Student: Here is a nanobody designed against a DUF2508 family protein from Lachnospiraceae.

Target: MKLLSDKRKLKKESETAKRKKEELMQELKEVQKSLDRAYENFSYVVDPELIDCCIYELNAGQMRYKFLMRKMKEDKFL

Starting nanobody: QVQLVESGGGLVQAGGSLRLSCAASGSTIRYYNMGWYRQAPGKQRELVAAITGIGSTDYADSVKGRFTISRGNAKNTVYLQMNSLSVEDTAVYYCAAGFSDVNKVIISEEEAEYWGQGTQVTVSS

Predicted starting complex, target first:
């Protein structure tokens, strides 16, 4: 009885960790795509107000990227 | 997890030139502000040059006009071209990567999250 309960608990914990890793990896890919688009937009804007908008977008994306990289390290997925 | 590896150091005569490279792995450097630091014997580590994600650069006064930082995003590498070297440039040179505003040129030592192991540059008279 106890041994079977331990096996079920370990399997559920493994599946939960796998799901969390997959979710973080997907969020990281989405942030990278957003950053790449923002860098592309920055390369051709010339209006000073639009340049400022691109800089805010880049800074926000860098912070999200930094956050996700830290979470991946804390959970030892990297 | 970003790993940084410096290369290109060595012994050079005063007045000569060297080009340092910092190859990154584990992530693209495109998202990072990058910098070169140096530490001479008995001195504190000092920032030499920095480059932001949008390509803005800044330099320590002691190297301005002689050193040029650049990045090759396609090769995931940051470079430091060092010209007109003098004995005072002798140091271990470190590459660093950190997160700050994309238009903030200077990366403080506290903001640098990843460091290379360093490459020795020795300038003989």
């Amino acid at each position: 009885m106890k041994l079977l309960s331990d096996k079920r608990k370990l399997k559920k914990e493994s599946e939960t960790a796998k799901r969390k890793k997959e979710e973080l990896m997907q969020e990281l890919k989405e942030v990278q795509k957003s950053l790449d688009r923002a860098y592309e937009n920055f390369s051709y804007v010339v209006d000073p107000e639009l340049i400022d908008c691109c800089i805010y977008e880049l800074n926000a994306g860098q912070m999200r990227y930094k956050f996700l990289m830290r979470k991946m390290k804390e959970d030892k997925f990297l | 997890q970003v790993q940084l590896v410096e290369s290109g150091g060595g012994l050079v005569q005063a007045g000569g030139s060297l080009r340092l490279s910092c190859a990154a792995s584990g992530s693209t450097i495109r998202y990072y502000n990058m910098g070169w630091y140096r530490q001479a014997p008995g001195k504190q580590r000092e920032l030499v040059a920095a480059i932001t994600g949008i390509g803005s650069t800044d330099y320590a006064d002691s190297v301005k006009g002689r050193f040029t930082i650049s990045r090759g995003n396609a090769k995931n590498t940051v470079y430091l071209q060092m010209n007109s070297l003098s004995v005072e440039d002798t140091a271990v040179y470190y590459c660093a990567a950190g997160f700050s505003d994309v238009n903030k040129v200077i990366i403080s030592e506290e903001e640098a999250e990843y460091w290379g192991q360093g490459t020795q540059v020795t300038v003989s008279s």

How does it sit on the target?

Tutor: It lies against a helical surface. Numbering each chain sequentially, rather than by an antibody scheme, the binder's CDR1 places Y31 against target Q32, L35 and Y65, with hydrogen bonds to D36 and Q62. Binder R30 meets target D36 and Y39, while binder S27 and Y32 touch Y65. In CDR2, I54 rests on target F42. In CDR3, F99 lies against target Y65 and K66, residues 101 to 103 cover target I55, L58, N59 and Q62, and E113 forms a salt bridge with target K73. All structures here come from models, and their binding effects are computed rather than measured.

Student: What does G53S do in the binder's CDR2?

Tutor: Predicted binding is essentially unchanged. Glycine only grazes target Y39, whereas serine rests against it and hydrogen bonds to both Y39 and Q62. Those bonds may merely repay the cost of taking a hydroxyl out of water. The starting design remains the baseline.

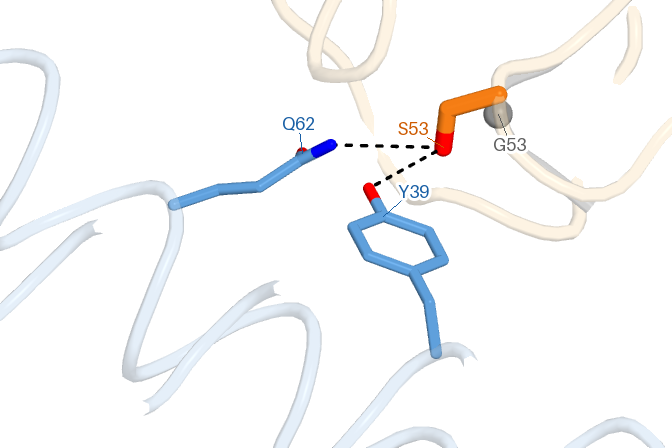
G53S beside target Y39 and Q62, with the old side chain gray, the new one orange and target residues blue. Each close-up shows one of several predicted models, with close polar atoms joined by dashes; the text follows the consensus of the predictions, so the two can differ.

Student: What about Y31I in CDR1?

Tutor: It scores level with the baseline and is not kept. Isoleucine gives up target Q32, Y65 and the hydrogen bond to D36, but fits against L35, D36 and Y39 and retains the backbone bond to Q62. Another hydrophobic side chain can apparently compensate by packing differently.

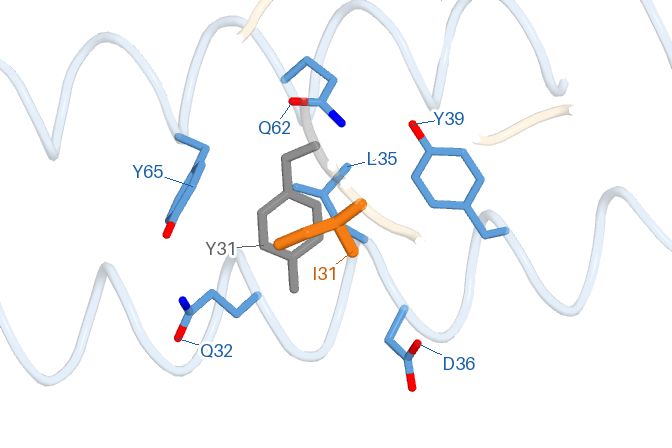
Y31I among target Q32, L35, D36, Y39, Q62 and Y65.

Student: And S100N in CDR3?

Tutor: The calculation favors it, so N100 enters the baseline. Serine skims target N59 and Q62, and asparagine only skims Q62. The benefit may be indirect: binder Y32 gains a hydrogen bond to target Y65, and binder F99 reaches target M69.

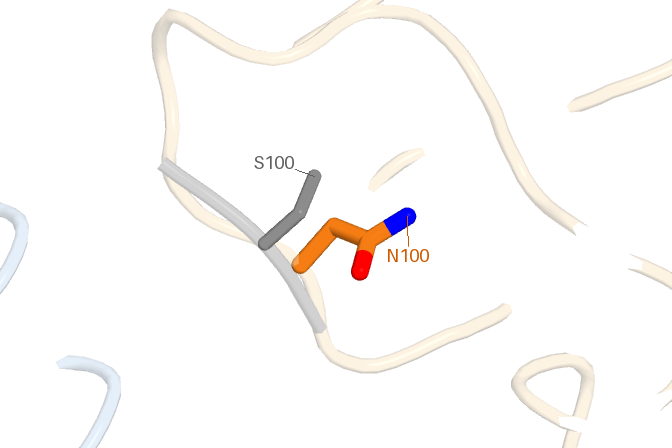
S100N, with no target residue near enough to draw.

Student: How does N103D fare, further along that loop?

Tutor: It scores below the baseline. Both side chains lie against target I55, and a charge may be less comfortable beside that hydrocarbon. Although binder Y31 picks up target Y39, the two contacts that came with S100N disappear.

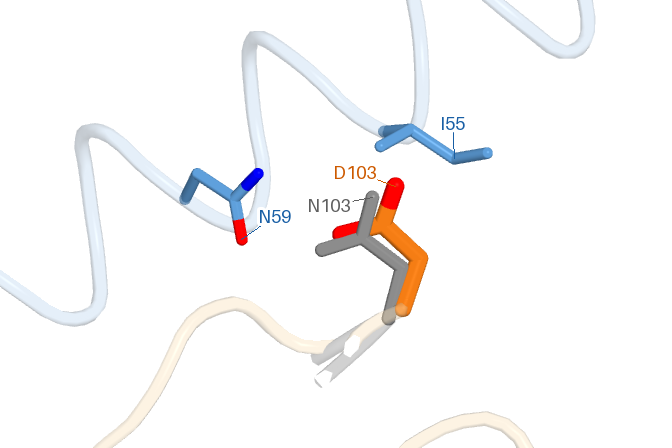
N103D near target I55 and N59.

Student: What happens with its neighbor, V102A?

Tutor: Predicted binding is reduced. Valine nestles against target L58 and Q62, and its backbone hydrogen bonds to N59. Alanine simply touches N59, and binder Y31 also loses its bond to Q62. Valine's branched side chain probably helps seat the loop.

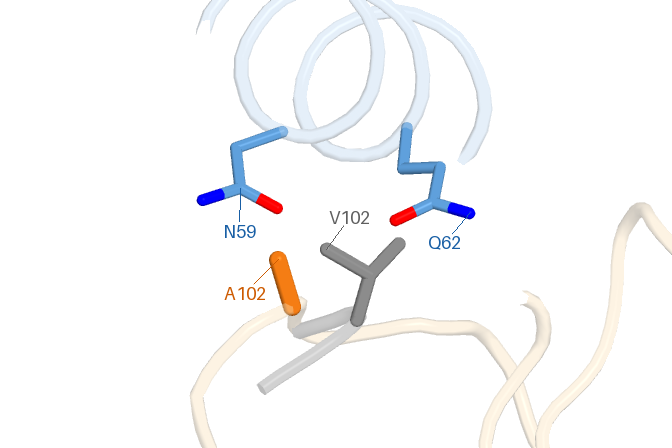
V102A near target N59 and Q62, with the old binder overlaid on the new pose.

Student: And F99I, also in CDR3?

Tutor: This variant outperforms the baseline in silico and replaces it. Phenylalanine covers target Y65, K66 and M69; isoleucine holds Y65 and K66 and adds a backbone hydrogen bond to K66. Binder N100 gains a backbone bond to target Q62, while CDR1 trades several contacts. A smaller hydrophobic side chain may let the CDR3 backbone settle more snugly.

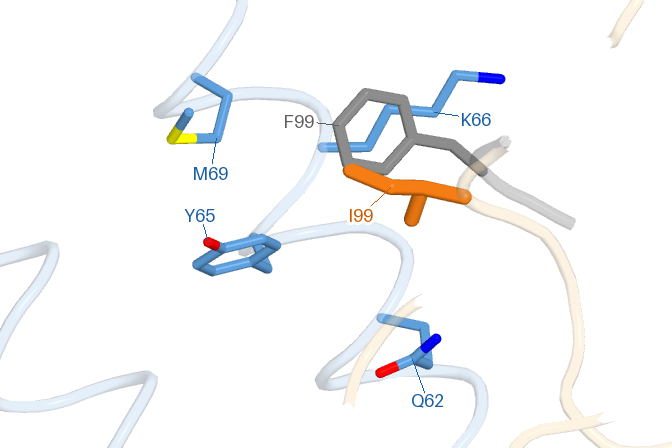
F99I beside target Q62, Y65, K66 and M69.

Student: What does I99D do at that same position?

Tutor: It scores far below the new baseline. Where isoleucine lies against target Y65 and K66, the aspartate variant has no reliable placement, so its contacts cannot be read. Replacing a hydrophobic surface with a short, charged group is a plausible cause, even with a lysine nearby.

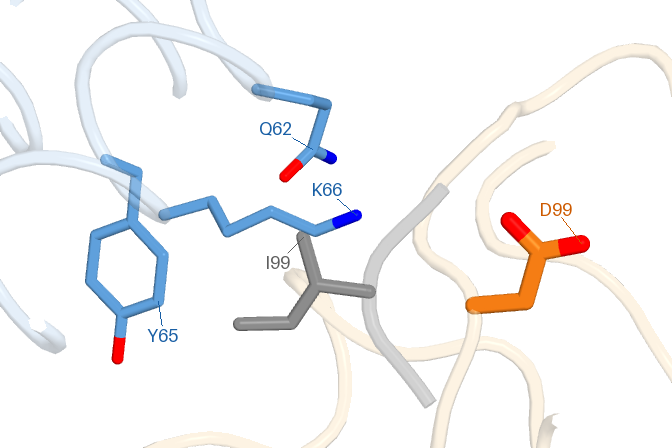
I99D with target Q62, Y65 and K66.

Student: Back in CDR1, how does Y31H compare?

Tutor: The calculation strongly disfavors it. Histidine keeps the hydrogen bonds to target D36 and Q62 and still meets L35 and Y39, but loses packing against Q32, D36 and Y65. Since isoleucine is tolerated in the starting design, hydrophobic packing seems to matter more here than having a ring or a side-chain hydrogen bond.

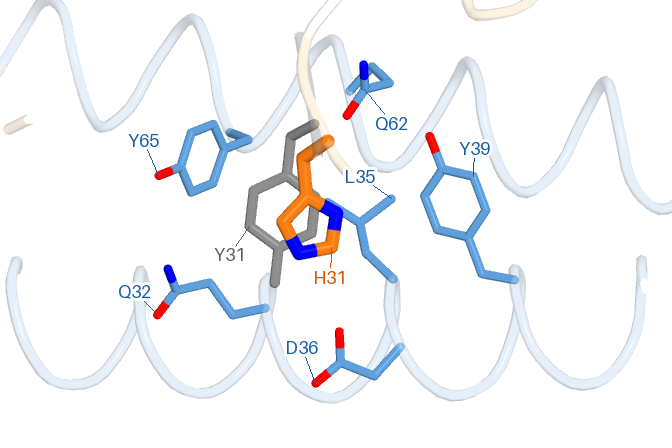
Y31H among target Q32, L35, D36, Y39, Q62 and Y65.

Student: Suppose each CDR changes, with Y32V, I54Y and V102Y?

Tutor: Predicted binding is sharply reduced. In the baseline, binder Y32 brushes target Y65 and M69, I54 rests on target Y39 and F42, and V102 meets target Y39, L58 and Q62. The variant cannot be placed with confidence. Two new tyrosines might crowd the area around Y39, but no single mutation can be blamed.

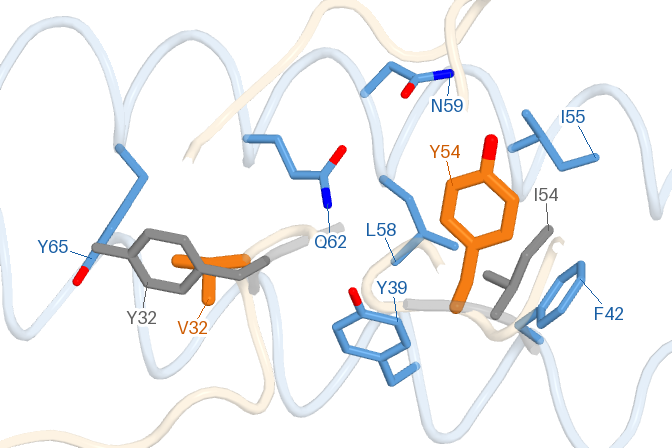
I54Y and Y32V with target residues including Y39, F42 and Y65.

Student: What about I107L in CDR3?

Tutor: The variant scores about the same, and the baseline stands. Neither side chain makes lasting contact with the target, which probably explains why this conservative swap matters so little.

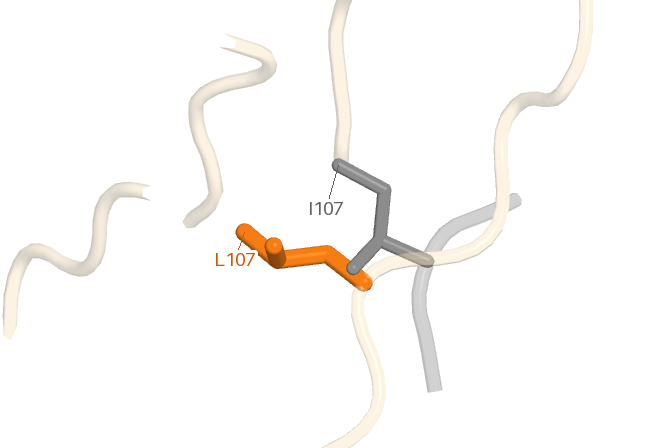
I107L, with no target residue within drawing distance.

Student: And D101W, N103D and I107L together in CDR3?

Tutor: Predicted binding is improved, and all three join the baseline. Binder D101 touches only target N59, while tryptophan extends to M63, a flexible, nonpolar partner well suited to an aromatic ring. D103 keeps the hydrogen bond that N103 now makes to target N59 and adds contact with I55. L107 stays off the interface. Tryptophan is a tempting explanation, since N103D alone scores below an earlier baseline and I107L is neutral, but no variant isolates D101W.

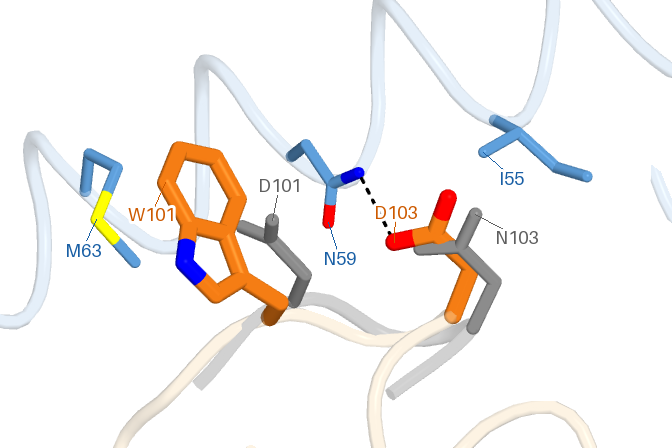
N103D and D101W beside target I55, N59 and M63.

Student: How does I99E fare in this CDR3?

Tutor: It underperforms in silico. Isoleucine now spans target Y65, K66 and M69, whereas glutamate retains only K66. Binder N100 loses its bond to target Q62, and binder E111 loses a salt bridge to K66. As with aspartate, the site appears to prefer hydrophobic packing to an acidic partner for its lysine.

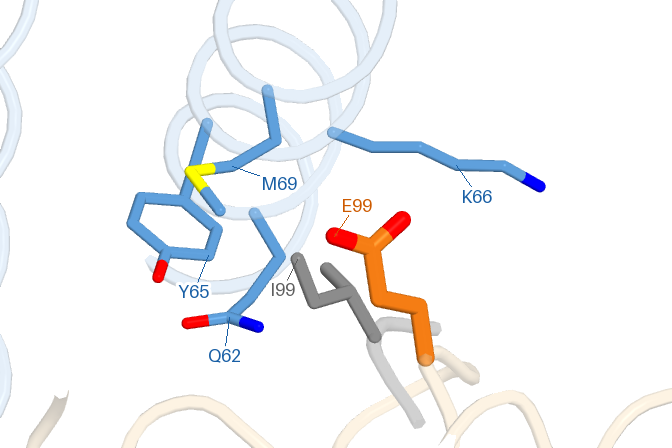
I99E near target Q62, Y65, K66 and M69.

Student: What about R30L in CDR1, with I99Y and D103Q in CDR3?

Tutor: That combination scores far below the baseline. Leucine preserves arginine's contacts with target Y39. Tyrosine keeps target Y65 and K66 but misses M69, and glutamine keeps the bond to target N59 but leaves I55. Lost nonpolar contact may contribute, though these modest changes do not fully explain so large a drop.

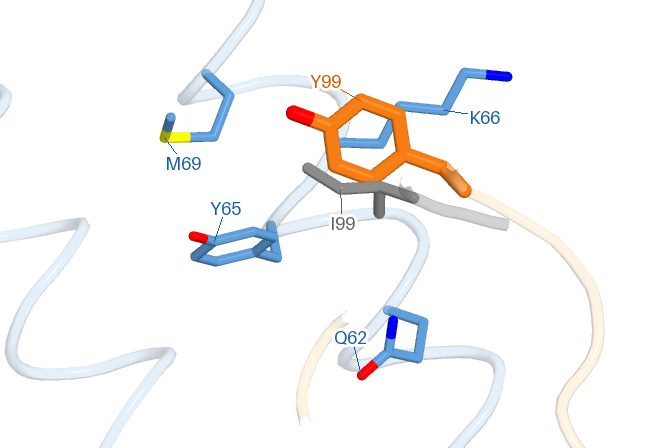
I99Y beside target Q62, Y65, K66 and M69.

Student: And S56R in CDR2, with I99L and N100I in CDR3?

Tutor: The calculation disfavors this variant. Arginine just reaches target I55, where serine has no stable contact. Leucine trades target M69 for a backbone bond to K66, and I100 keeps the backbone bond to target Q62. Meanwhile, binder R30 lets go of target Y39, and binder Y32 loses its bond to Y65. The cost cannot be assigned to one mutation.

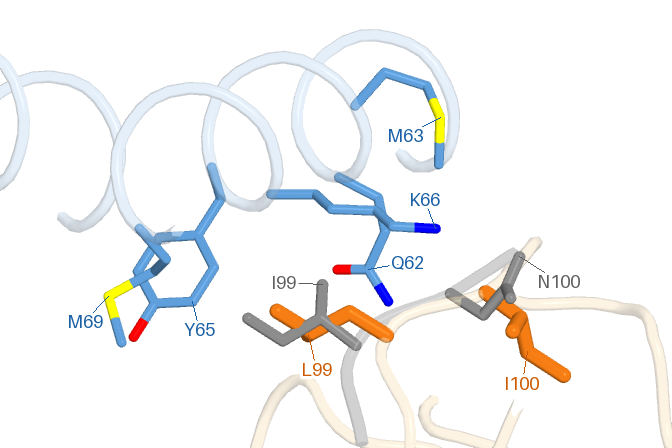
I99L and N100I with target Q62, M63, Y65, K66 and M69.

Student: What does N100I do by itself?

Tutor: Predicted binding is greatly reduced. Here the backbone bond to target Q62 disappears, and isoleucine only brushes Q62 and M63. Binder I99 gains a bond to target K66, but CDR1 loses contacts with target D36, Y39 and Y65. Position 100 may influence how both loops sit, and the milder loss in the preceding combination suggests that its surroundings matter.

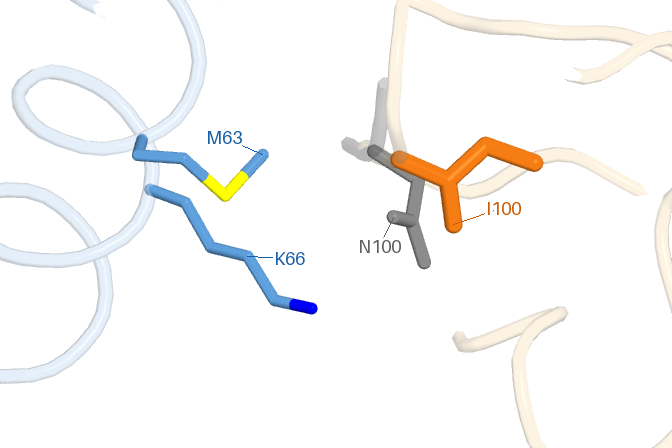
N100I near target M63 and K66.

Student: How about G53Y in CDR2?

Tutor: It underperforms by a wide margin in silico. Glycine sits at the edge of target Y39, and with tyrosine no dependable binding arrangement emerges. There seems to be room for a serine here, but not for a large ring.

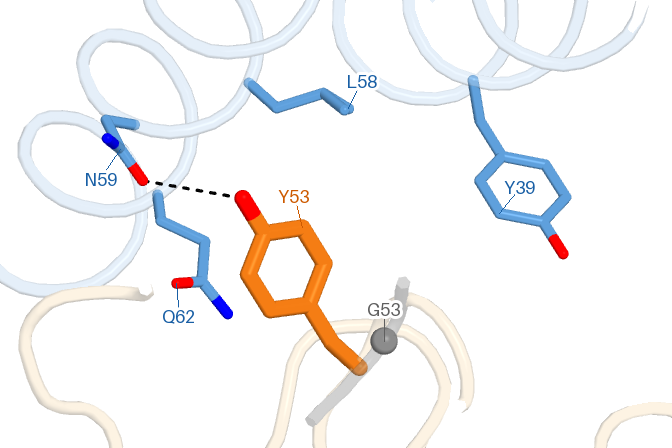
G53Y with target Y39, L58, N59 and Q62.

Student: What if N100S restores the original CDR3 residue?

Tutor: Predicted binding is about unchanged, so N100 stays. Serine makes the same backbone bond to target Q62. Binder Y32 loses its bond to target Y65, while binder I54 gains target Y39. Asparagine's earlier advantage apparently depends on the rest of the loop.

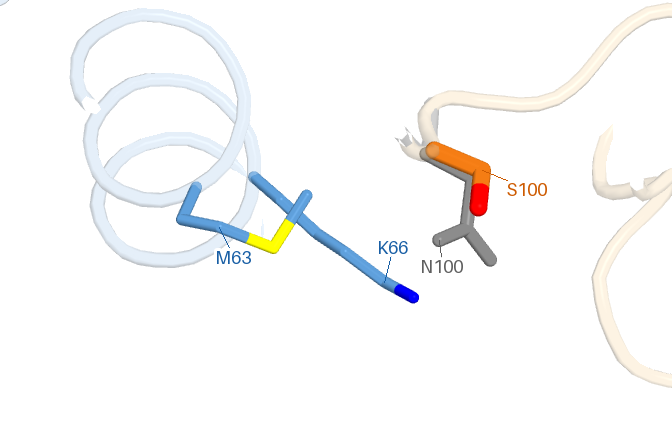
N100S near target M63 and K66.

Student: And G98D, W101D and V102I in that loop?

Tutor: Together they are strongly disfavored by the calculation. Position 98 makes no persistent target contact either way, and I102 reproduces valine's contacts. D101 loses target M63 and scarcely reaches N59. The bond from binder N100 to target Q62 also goes, as does the salt bridge from binder E111 to K66. Losing the ring and adding two negative charges could both contribute.

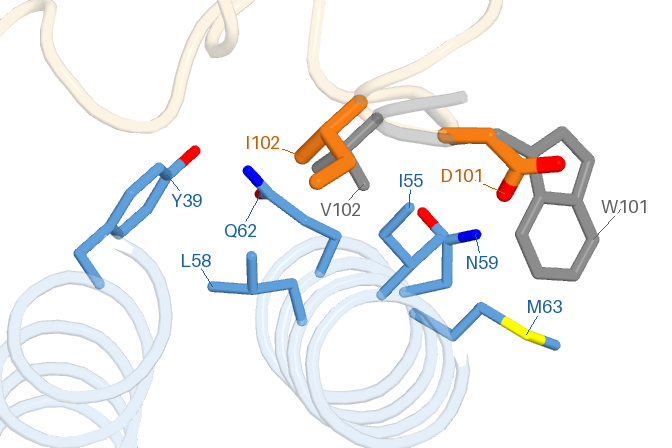
V102I and W101D with target Y39, I55, L58, N59, Q62 and M63.

Student: Which design comes out best overall?

Tutor: The one carrying F99I, S100N, D101W, N103D and I107L, all in CDR3. It scores far above the start, and its interface is predicted with confidence.

Its sequence is: QVQLVESGGGLVQAGGSLRLSCAASGSTIRYYNMGWYRQAPGKQRELVAAITGIGSTDYADSVKGRFTISRGNAKNTVYLQMNSLSVEDTAVYYCAAGINWVDKVILSEEEAEYWGQGTQVTVSS

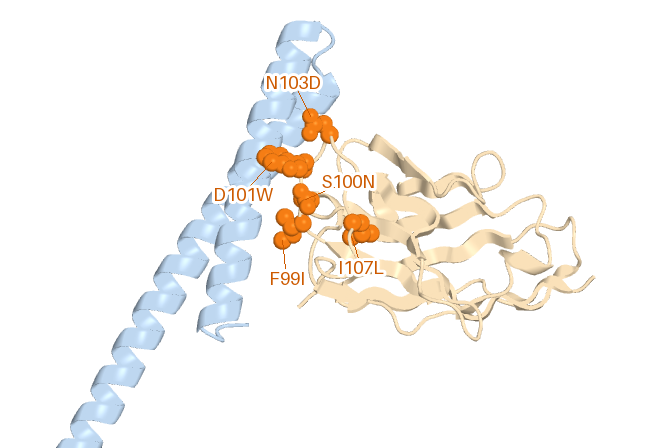
The whole final complex, with the target pale blue, the binder pale orange and side chains that differ from the start as orange spheres.

Student: So what does this target want from a binder?

Tutor: The predictions favor hydrophobic packing along its helical surface, supported by backbone hydrogen bonds to target Y39, N59 and Q62. In CDR1, that means tyrosine or possibly isoleucine at 31 against target L35, flanked by R30 on target Y39 and Y32 on target Y65. In CDR2, it means a small residue at 53, with I54 on target F42.

In CDR3, they favor isoleucine at 99 against target Y65, K66 and M69, a small polar residue at 100, and valine at 102 against target L58 and Q62. Binder W101 over target M63 and D103 by target I55 and N59 are favored as part of a combination, and binder E111 pairs with target K66.

The predictions argue against acids at 99, histidine at 31, a bulky ring at 53, isoleucine at 100 and trimming 102 to alanine.